Substitutions in a minibinder against a Sel1 repeat-containing protein

The target was a Sel1 repeat-containing protein.

Target sequence: MNRTGRILALGCLLLLQPLLAHAQAGGNSLLIPAMGRCTLNTQPQDVTQALAACQKAADEGDAQAQYELGEFYYDGKNAPRDLNQALSYFEKASLQGHAQAQFKLGTMFFHGEGVQANNIQAYIVLKMAAVNGAEDALDTADEVSETMSREDLETATQVLGQIFRKYLMELQSADGRTPFSPLP

Starting binder: MESYEELREEFKREIRENGGDSGDFSSEDLEEIFEEILELLEENGFSPSSARYLVELALSFLQ

This is the structural model for those sequences.
């Protein structure tokens, strides 16, 4: 009896992770009144209510709400700075393709904010952020590349090459531009 | 605490359950891509937890 119940509980937790990864933005619609939306850039007296709305939306898988919570714990303005919580929320949003969360994570990996600094990881994540629409991440990726050895750059480029294998095959047949080429 | 062996088995299972029948990649192709990524990360001293994030990020993009 008890072992069966424990197995079912663990199975539910494992199943929830994939569901959370596939969730789309839902709780921050313009159709929801402003008091019910996740908006943490607000007046100090409204922060508690906004935080509750953000937490609810983030628990439901809203990537923008997850990003907003990441920023909330990162900046330390309305609560003590908590880099572990910031990383956790940015990671959740980034795995859903949220470009600004990926950009923020990349900078945190570059500077060692709440994690050990890792320039290979930073470079990869910043390039992904740019592909997903965070154009300014390319400037930071260039800065990271200037601190990397040739071997580190080759490793990062090989990982990115595997991630973008389809685009590389198409571009090799066209004119050689890749999403990872430096901007002119 | 994870090992790279556990990480490889977990992602092989995840790909077989979710990935191989969509888009331009077969399950075999995805397994090959992720093995190459994991090998590169392991050879360069990434912890299994850091490697997990990068592979999950790659999986979300390829699927």
């Amino acid at each position: 009896m008890n072992r069966t119940g424990r197995i079912l509980a663990l199975g539910c937790l494992l199943l929830l992770q994939p569901l959370l990864a596939h969730a789309q933005a839902g709780g921050n619609s313009l159709l929801i009144p402003a008091m019910g939306r996740c908006t943490l850039n607000t007046q100090p007296q409204d922060v508690t209510q906004a935080l509750a709305a953000c937490q609810k939306a983030a628990d439901e898988g809203d990537a923008q709400a997850q990003y907003e919570l990441g920023e909330f714990y990162y900046d330390g303005k309305n609560a003590p700075r908590d880099l572990n919580q910031a990383l956790s929320y940015f990671e959740k949003a980034s795995l859903q393709g949220h470009a600004q969360a990926q950009f923020k994570l990349g900078t945190m990996f570059f500077h060692g904010e709440g994690v050990q600094a890792n320039n290979i990881q930073a470079y990869i994540v910043l390039k992904m952020a740019a592909v997903n629409g965070a154009e300014d991440a390319l400037d930071t990726a260039d800065e990271v590349s200037e601190t990397m050895s040739r071997e580190d750059l080759e490793t990062a480029t090989q990982v990115l090459g595997q991630i973008f294998r389809k685009y590389l095959m198409e571009l090799q047949s066209a004119d050689g531009r890749t999403p990872f080429s430096p901007l002119p | 605490m994870e090992s790279y062996e556990e990480l490889r088995e977990e992602f092989k299972r995840e790909i077989r359950e979710n990935g191989g029948d969509s888009g331009d990649f077969s399950s075999e192709d995805l397994e090959e891509i992720f093995e190459e990524i994991l090998e590169l990360l392991e050879e360069n001293g990434f912890s299994p937890s850091s490697a997990r994030y990068l592979v999950e990020l790659a999986l979300s993009f390829l699927q």

All structures and effects on binding described here were predicted by a model, not measured in a laboratory.

Step 1 combined I33Y and F61I in the binder. I33, in helix 2, touched target Q162 and R165, while F61, in helix 3, lay against target M128, V131, I163, F164 and Y167. The pair scored far below the starting design, which remained the baseline. The binder could not be placed reliably, and neither substitution could be singled out as the cause.

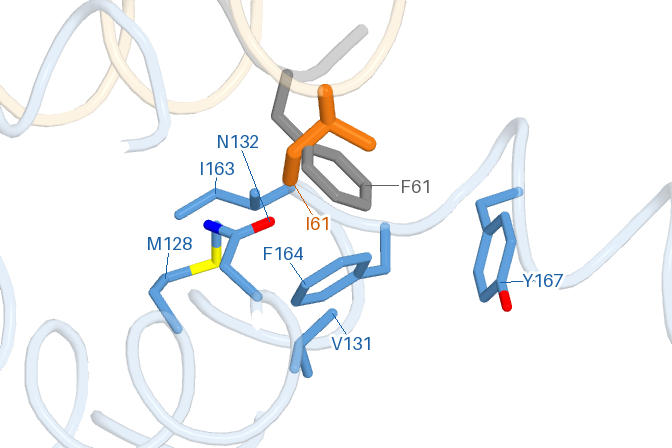
F61I, with the old side chain in gray, the new in orange, and target residues including M128, I163 and F164 in blue. Only one of the repeated predictions is pictured each time, with dashes for its possible hydrogen bonds; some don't hold up in repeat predictions, and the text doesn't count them.

Step 2 changed the same ring alone, through F61D. This was predicted to be strongly deleterious, and the binder's position was again uncertain. Aspartate probably paid heavily for bringing a charge out of water into a mostly nonpolar patch.

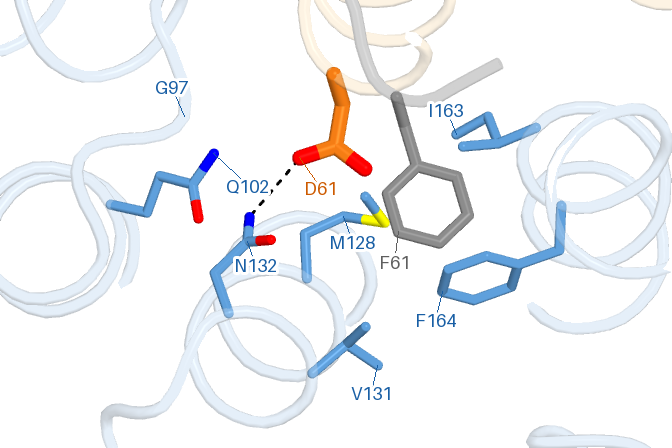
F61D beside target residues including M128, V131, I163 and F164.

Step 3 made E36T in helix 2, where the glutamate touched target Q162. It scored above the baseline and was carried forward. Threonine kept that contact while the binder shifted on the target, so a shorter, uncharged side chain may have let the helix settle more comfortably.

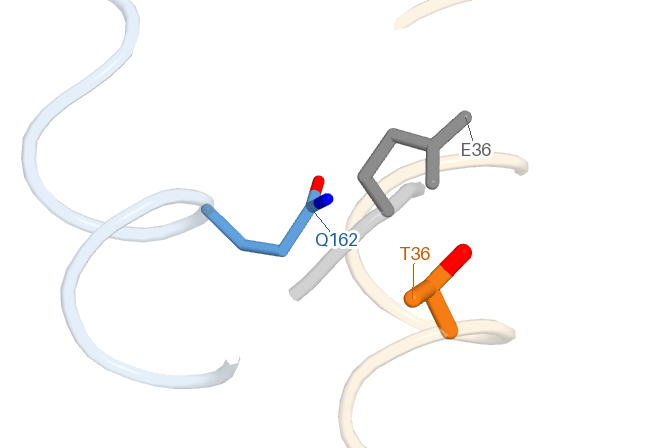
E36T next to target Q162.

Step 4 paired D24F with L59F. D24, in a binder loop, sat near the like charge of target E170, and L59 in helix 3 had no lasting target contact. The pair was computed to be favorable, and both joined the baseline. F24 rested against target K166 and M169, F59 found no steady partner, and binder I37 lost a contact with target V159. Trading repulsion for nonpolar packing at position 24 is the likelier explanation, although it was not tested alone.

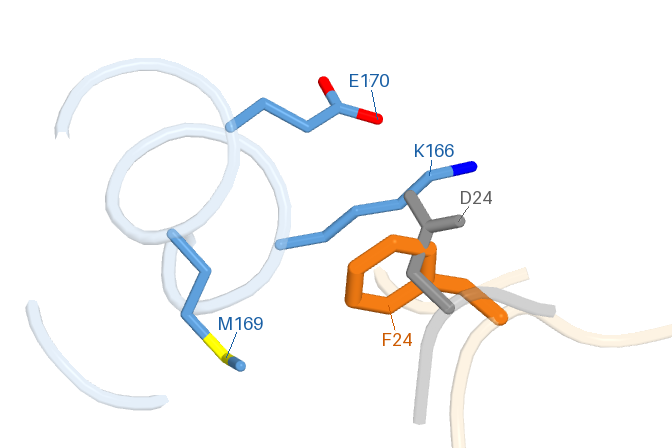
D24F with target K166, M169 and E170.

Step 5 introduced L40K and F46Y. L40 in helix 2 touched target Q158 and V159, and the loop residue F46 touched target N118, I120 and Q121. The variant was far inferior by the score, and no dependable complex emerged. A charge beside V159, an awkwardly placed hydroxyl, or both could have been responsible.

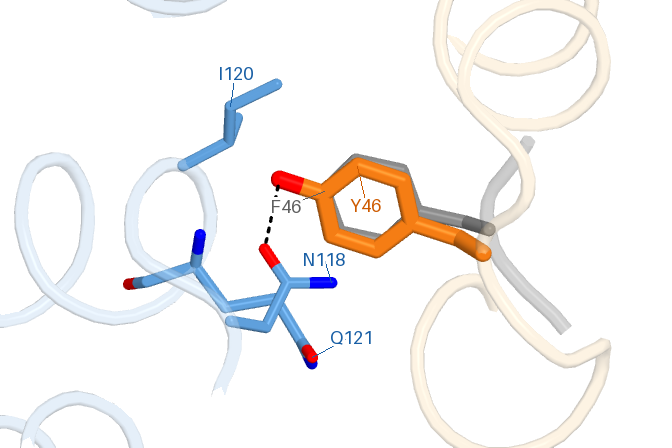
F46Y with target N118, I120 and Q121.

Step 6 made F59V and L62R in helix 3. F59 had no steady partner, and L62 only grazed target Q162 and I163. Together the substitutions were predicted to be strongly deleterious, leaving the binding arrangement unresolved. Arginine may have been unwelcome near nonpolar I163, but such sparse contacts explain little.

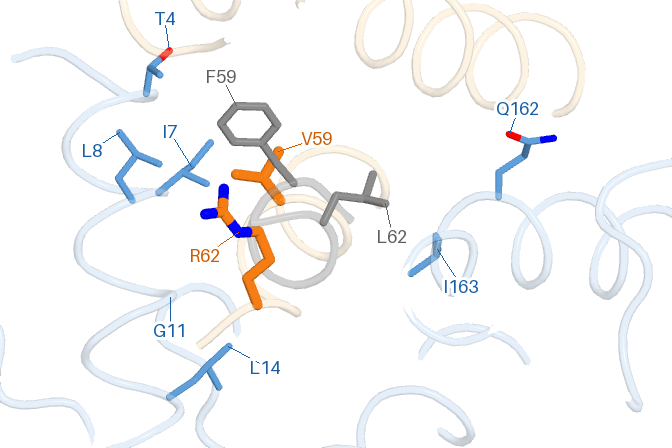
L62R and F59V laid onto the earlier design's pose, with target residues including I7, L8, Q162 and I163.

Step 7 combined Y53F and F61T in helix 3. Y53 touched target E91, L95, L105 and F109 and hydrogen-bonded to S94, while F61 now touched target M128, V131, N132, I163 and F164. The pair was predicted to be neutral and was not kept. F53 retained the packing without the hydrogen bond, and T61 reached only I163 and F164. The binder shifted, and its S60 gained a hydrogen bond to the backbone of target L95, perhaps offsetting the losses.

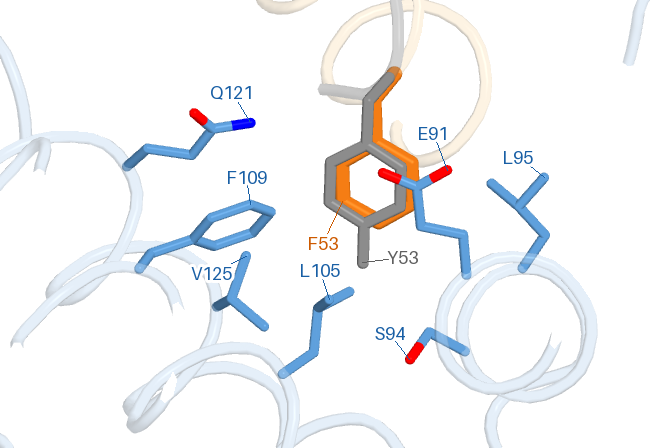
Y53F among target residues including E91, S94, L95, L105 and F109.

Step 8 tested F61T alone at that same patch. It scored about level with the baseline, which kept F61. T61 again touched target I163 and F164 and the S60 bond appeared, while binder A58 lost contact with target I163. The ring was evidently dispensable, suggesting that aspartate's trouble in step 2 was its charge more than its small size.

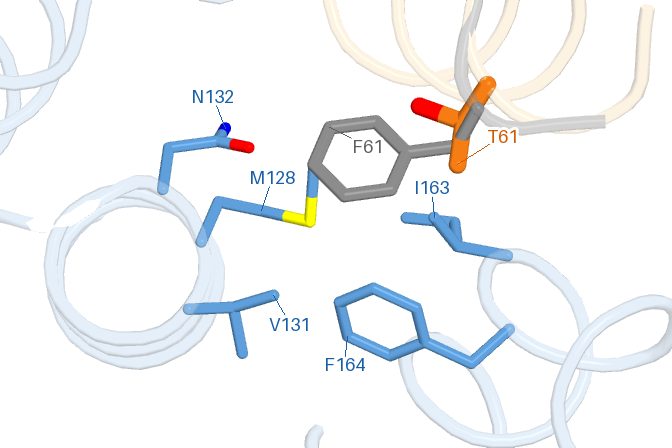
F61T with target M128, V131, N132, I163 and F164.

Step 9 made F24P and N44A. F24 lay against target K166 and M169, and N44 in helix 2 hydrogen-bonded to target T155. The computed effect was neutral, and neither was retained. P24 still touched K166, A44 only brushed target I120 and T155, and the S60 bond appeared again. Neither the ring nor the T155 bond seemed essential in this combination. Proline, like phenylalanine, put no negative charge near target E170.

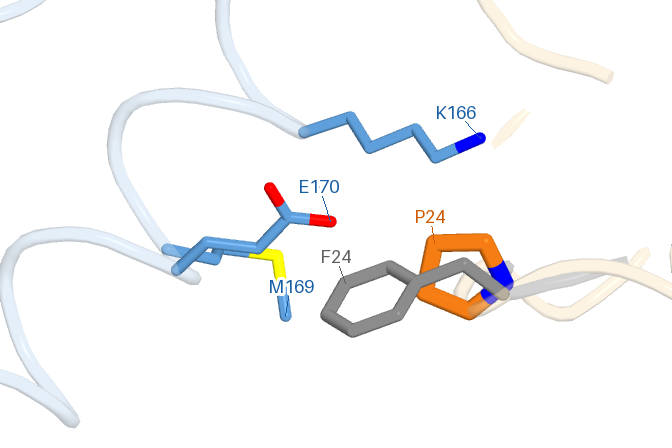
F24P beside target K166, M169 and E170.

Step 10 made L54S in helix 3, where leucine sat against target Q121 and I124. It scored far below the baseline. Serine hydrogen-bonded to Q121 but lost I124. The S60 bond and new contacts from binder F24 to target E170 and binder L62 to target K166 did not compensate, so leucine's nonpolar packing probably mattered more.

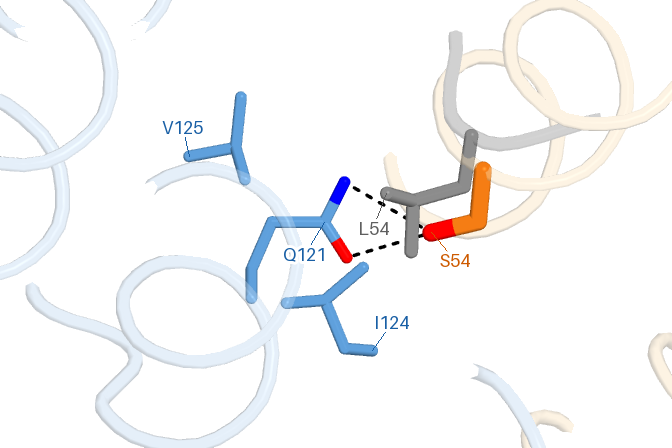
L54S with target Q121, I124 and V125.

Step 11 paired F25L with R52T. The loop residue F25 touched target R165, K166 and M169, whereas R52 in helix 3 had no persistent contact. The pair was computed to be unfavorable. L25 reached only K166, although the S60 bond formed. A broad ring may cover those long target side chains better than leucine, but R52T could also have contributed.

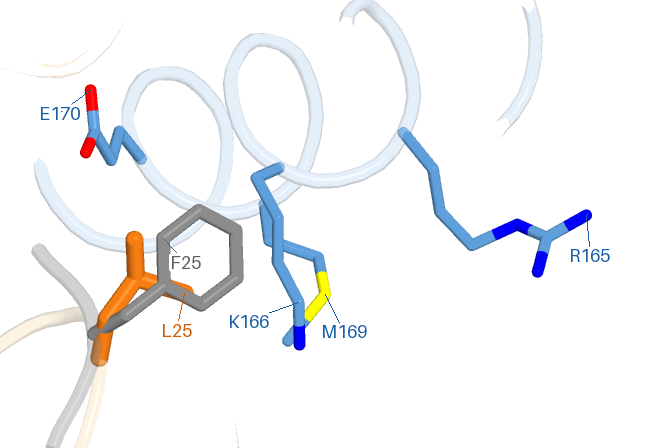
F25L with target R165, K166, M169 and E170.

Step 12 made E10Y and N18H in helix 1, where neither original residue steadily touched the target. The score was essentially unchanged, and the baseline stood. The new residues formed no lasting contacts either, consistent with positions outside the interface.

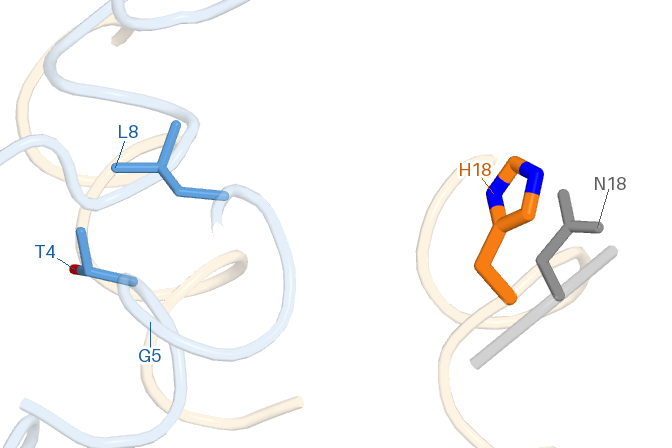
N18H with target T4, G5 and L8.

Step 13 combined F46L and E56F. F46 touched target N118, I120 and Q121, and E56 in helix 3 touched target L95. The variant was inferior by the score. L46 kept only I120, and F56 still met L95. Elsewhere, binder I37 and L41 gained contact with target V159, and binder N44 hydrogen-bonded to target D152. Reduced coverage at position 46 plausibly outweighed these gains, though a cost from E56F cannot be excluded.

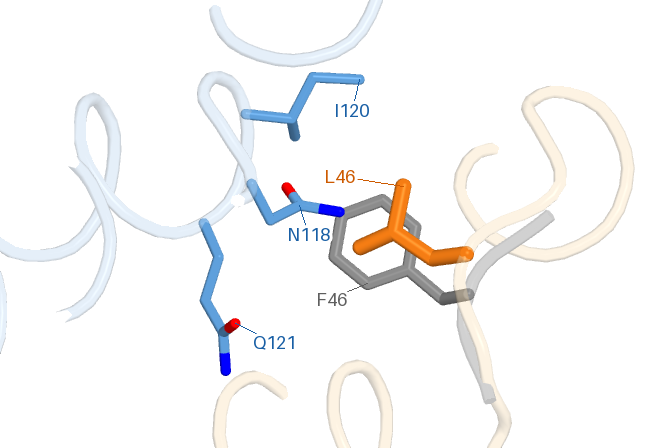
F46L beside target N118, I120 and Q121.

Step 14 made L57E in helix 3, where leucine contacted target L95 and M128. It was computed to be strongly unfavorable, with no trustworthy placement of the binder. Those nonpolar neighbors probably offered nothing to stabilize a buried carboxylate.

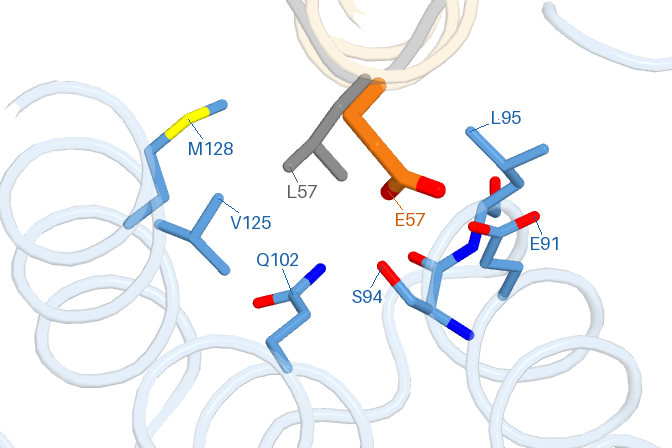
L57E laid onto the earlier design's pose, with target residues including E91, L95 and M128.

Step 15 paired E14K with L54F. E14 in helix 1 had no steady target contact, and L54 touched target Q121 and I124. The pair scored far below the baseline. F54 kept both contacts, it and binder Y53 reached target V125, and the S60 bond formed. However, Y53 lost target F109, and binder A58 lost target I163. The larger ring may have displaced its neighbors. Taken with L54S, this suggests a leucine-sized space, although E14K was not tested separately.

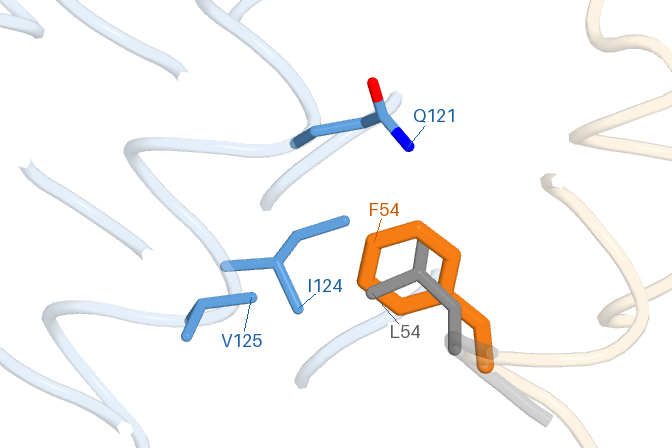
L54F beside target Q121, I124 and V125.

Step 16 made F11V in helix 1 and D29Q in helix 2, neither position being in steady contact with the target. The pair was predicted to be beneficial and was kept. The new residues also lacked lasting contacts, while binder Q63 gained a backbone hydrogen bond to target K166. The effect may have been indirect, and the contacts do not reveal which substitution helped.

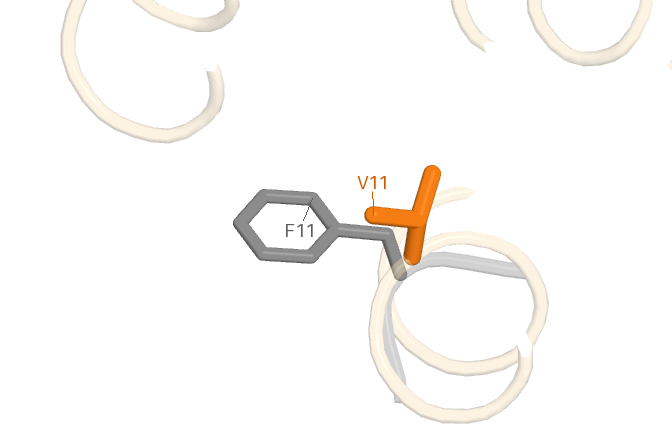
F11V, with no target residue close enough to be drawn.

The best design overall carried F11V, D24F, D29Q, E36T and L59F. It scored far above the start, and its interface was predicted with confidence.

Final binder: MESYEELREEVKREIRENGGDSGFFSSEQLEEIFETILELLEENGFSPSSARYLVELAFSFLQ

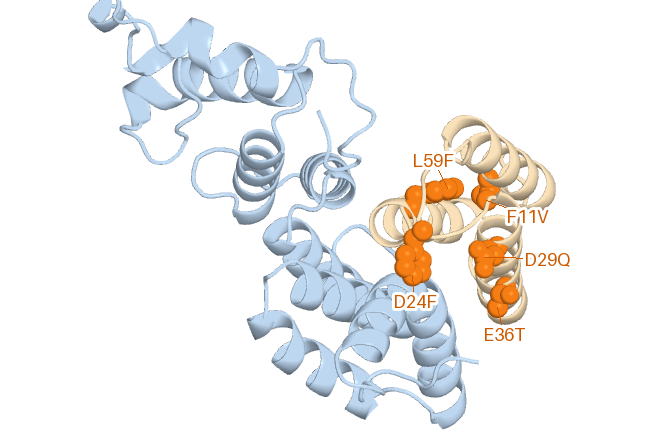
The final complex, with the target pale blue, the binder pale orange, and side chains that differ from the start as orange spheres.

The predictions favor a binder whose helix 3 presents a mostly nonpolar face: leucine at 54 against target Q121 and I124, leucine at 57 against target L95 and M128, and an aromatic ring at 53 near target L105 and F109. Position 61 accepted phenylalanine or threonine against target I163 and F164. Along helix 2, threonine was preferred to glutamate at 36, beside target Q162. Paired substitutions suggest, less firmly, keeping binder L40 against target V159, F46 against target N118, I120 and Q121, and F25 against target R165, K166 and M169, with an uncharged residue at 24 near target E170.

The clearest things to avoid in the binder are a negative charge at 57 or 61 and serine at 54. Extra bulk at 33 or 54 and a positive charge at 40 or 62 are also suspect, though each was tried only alongside another substitution.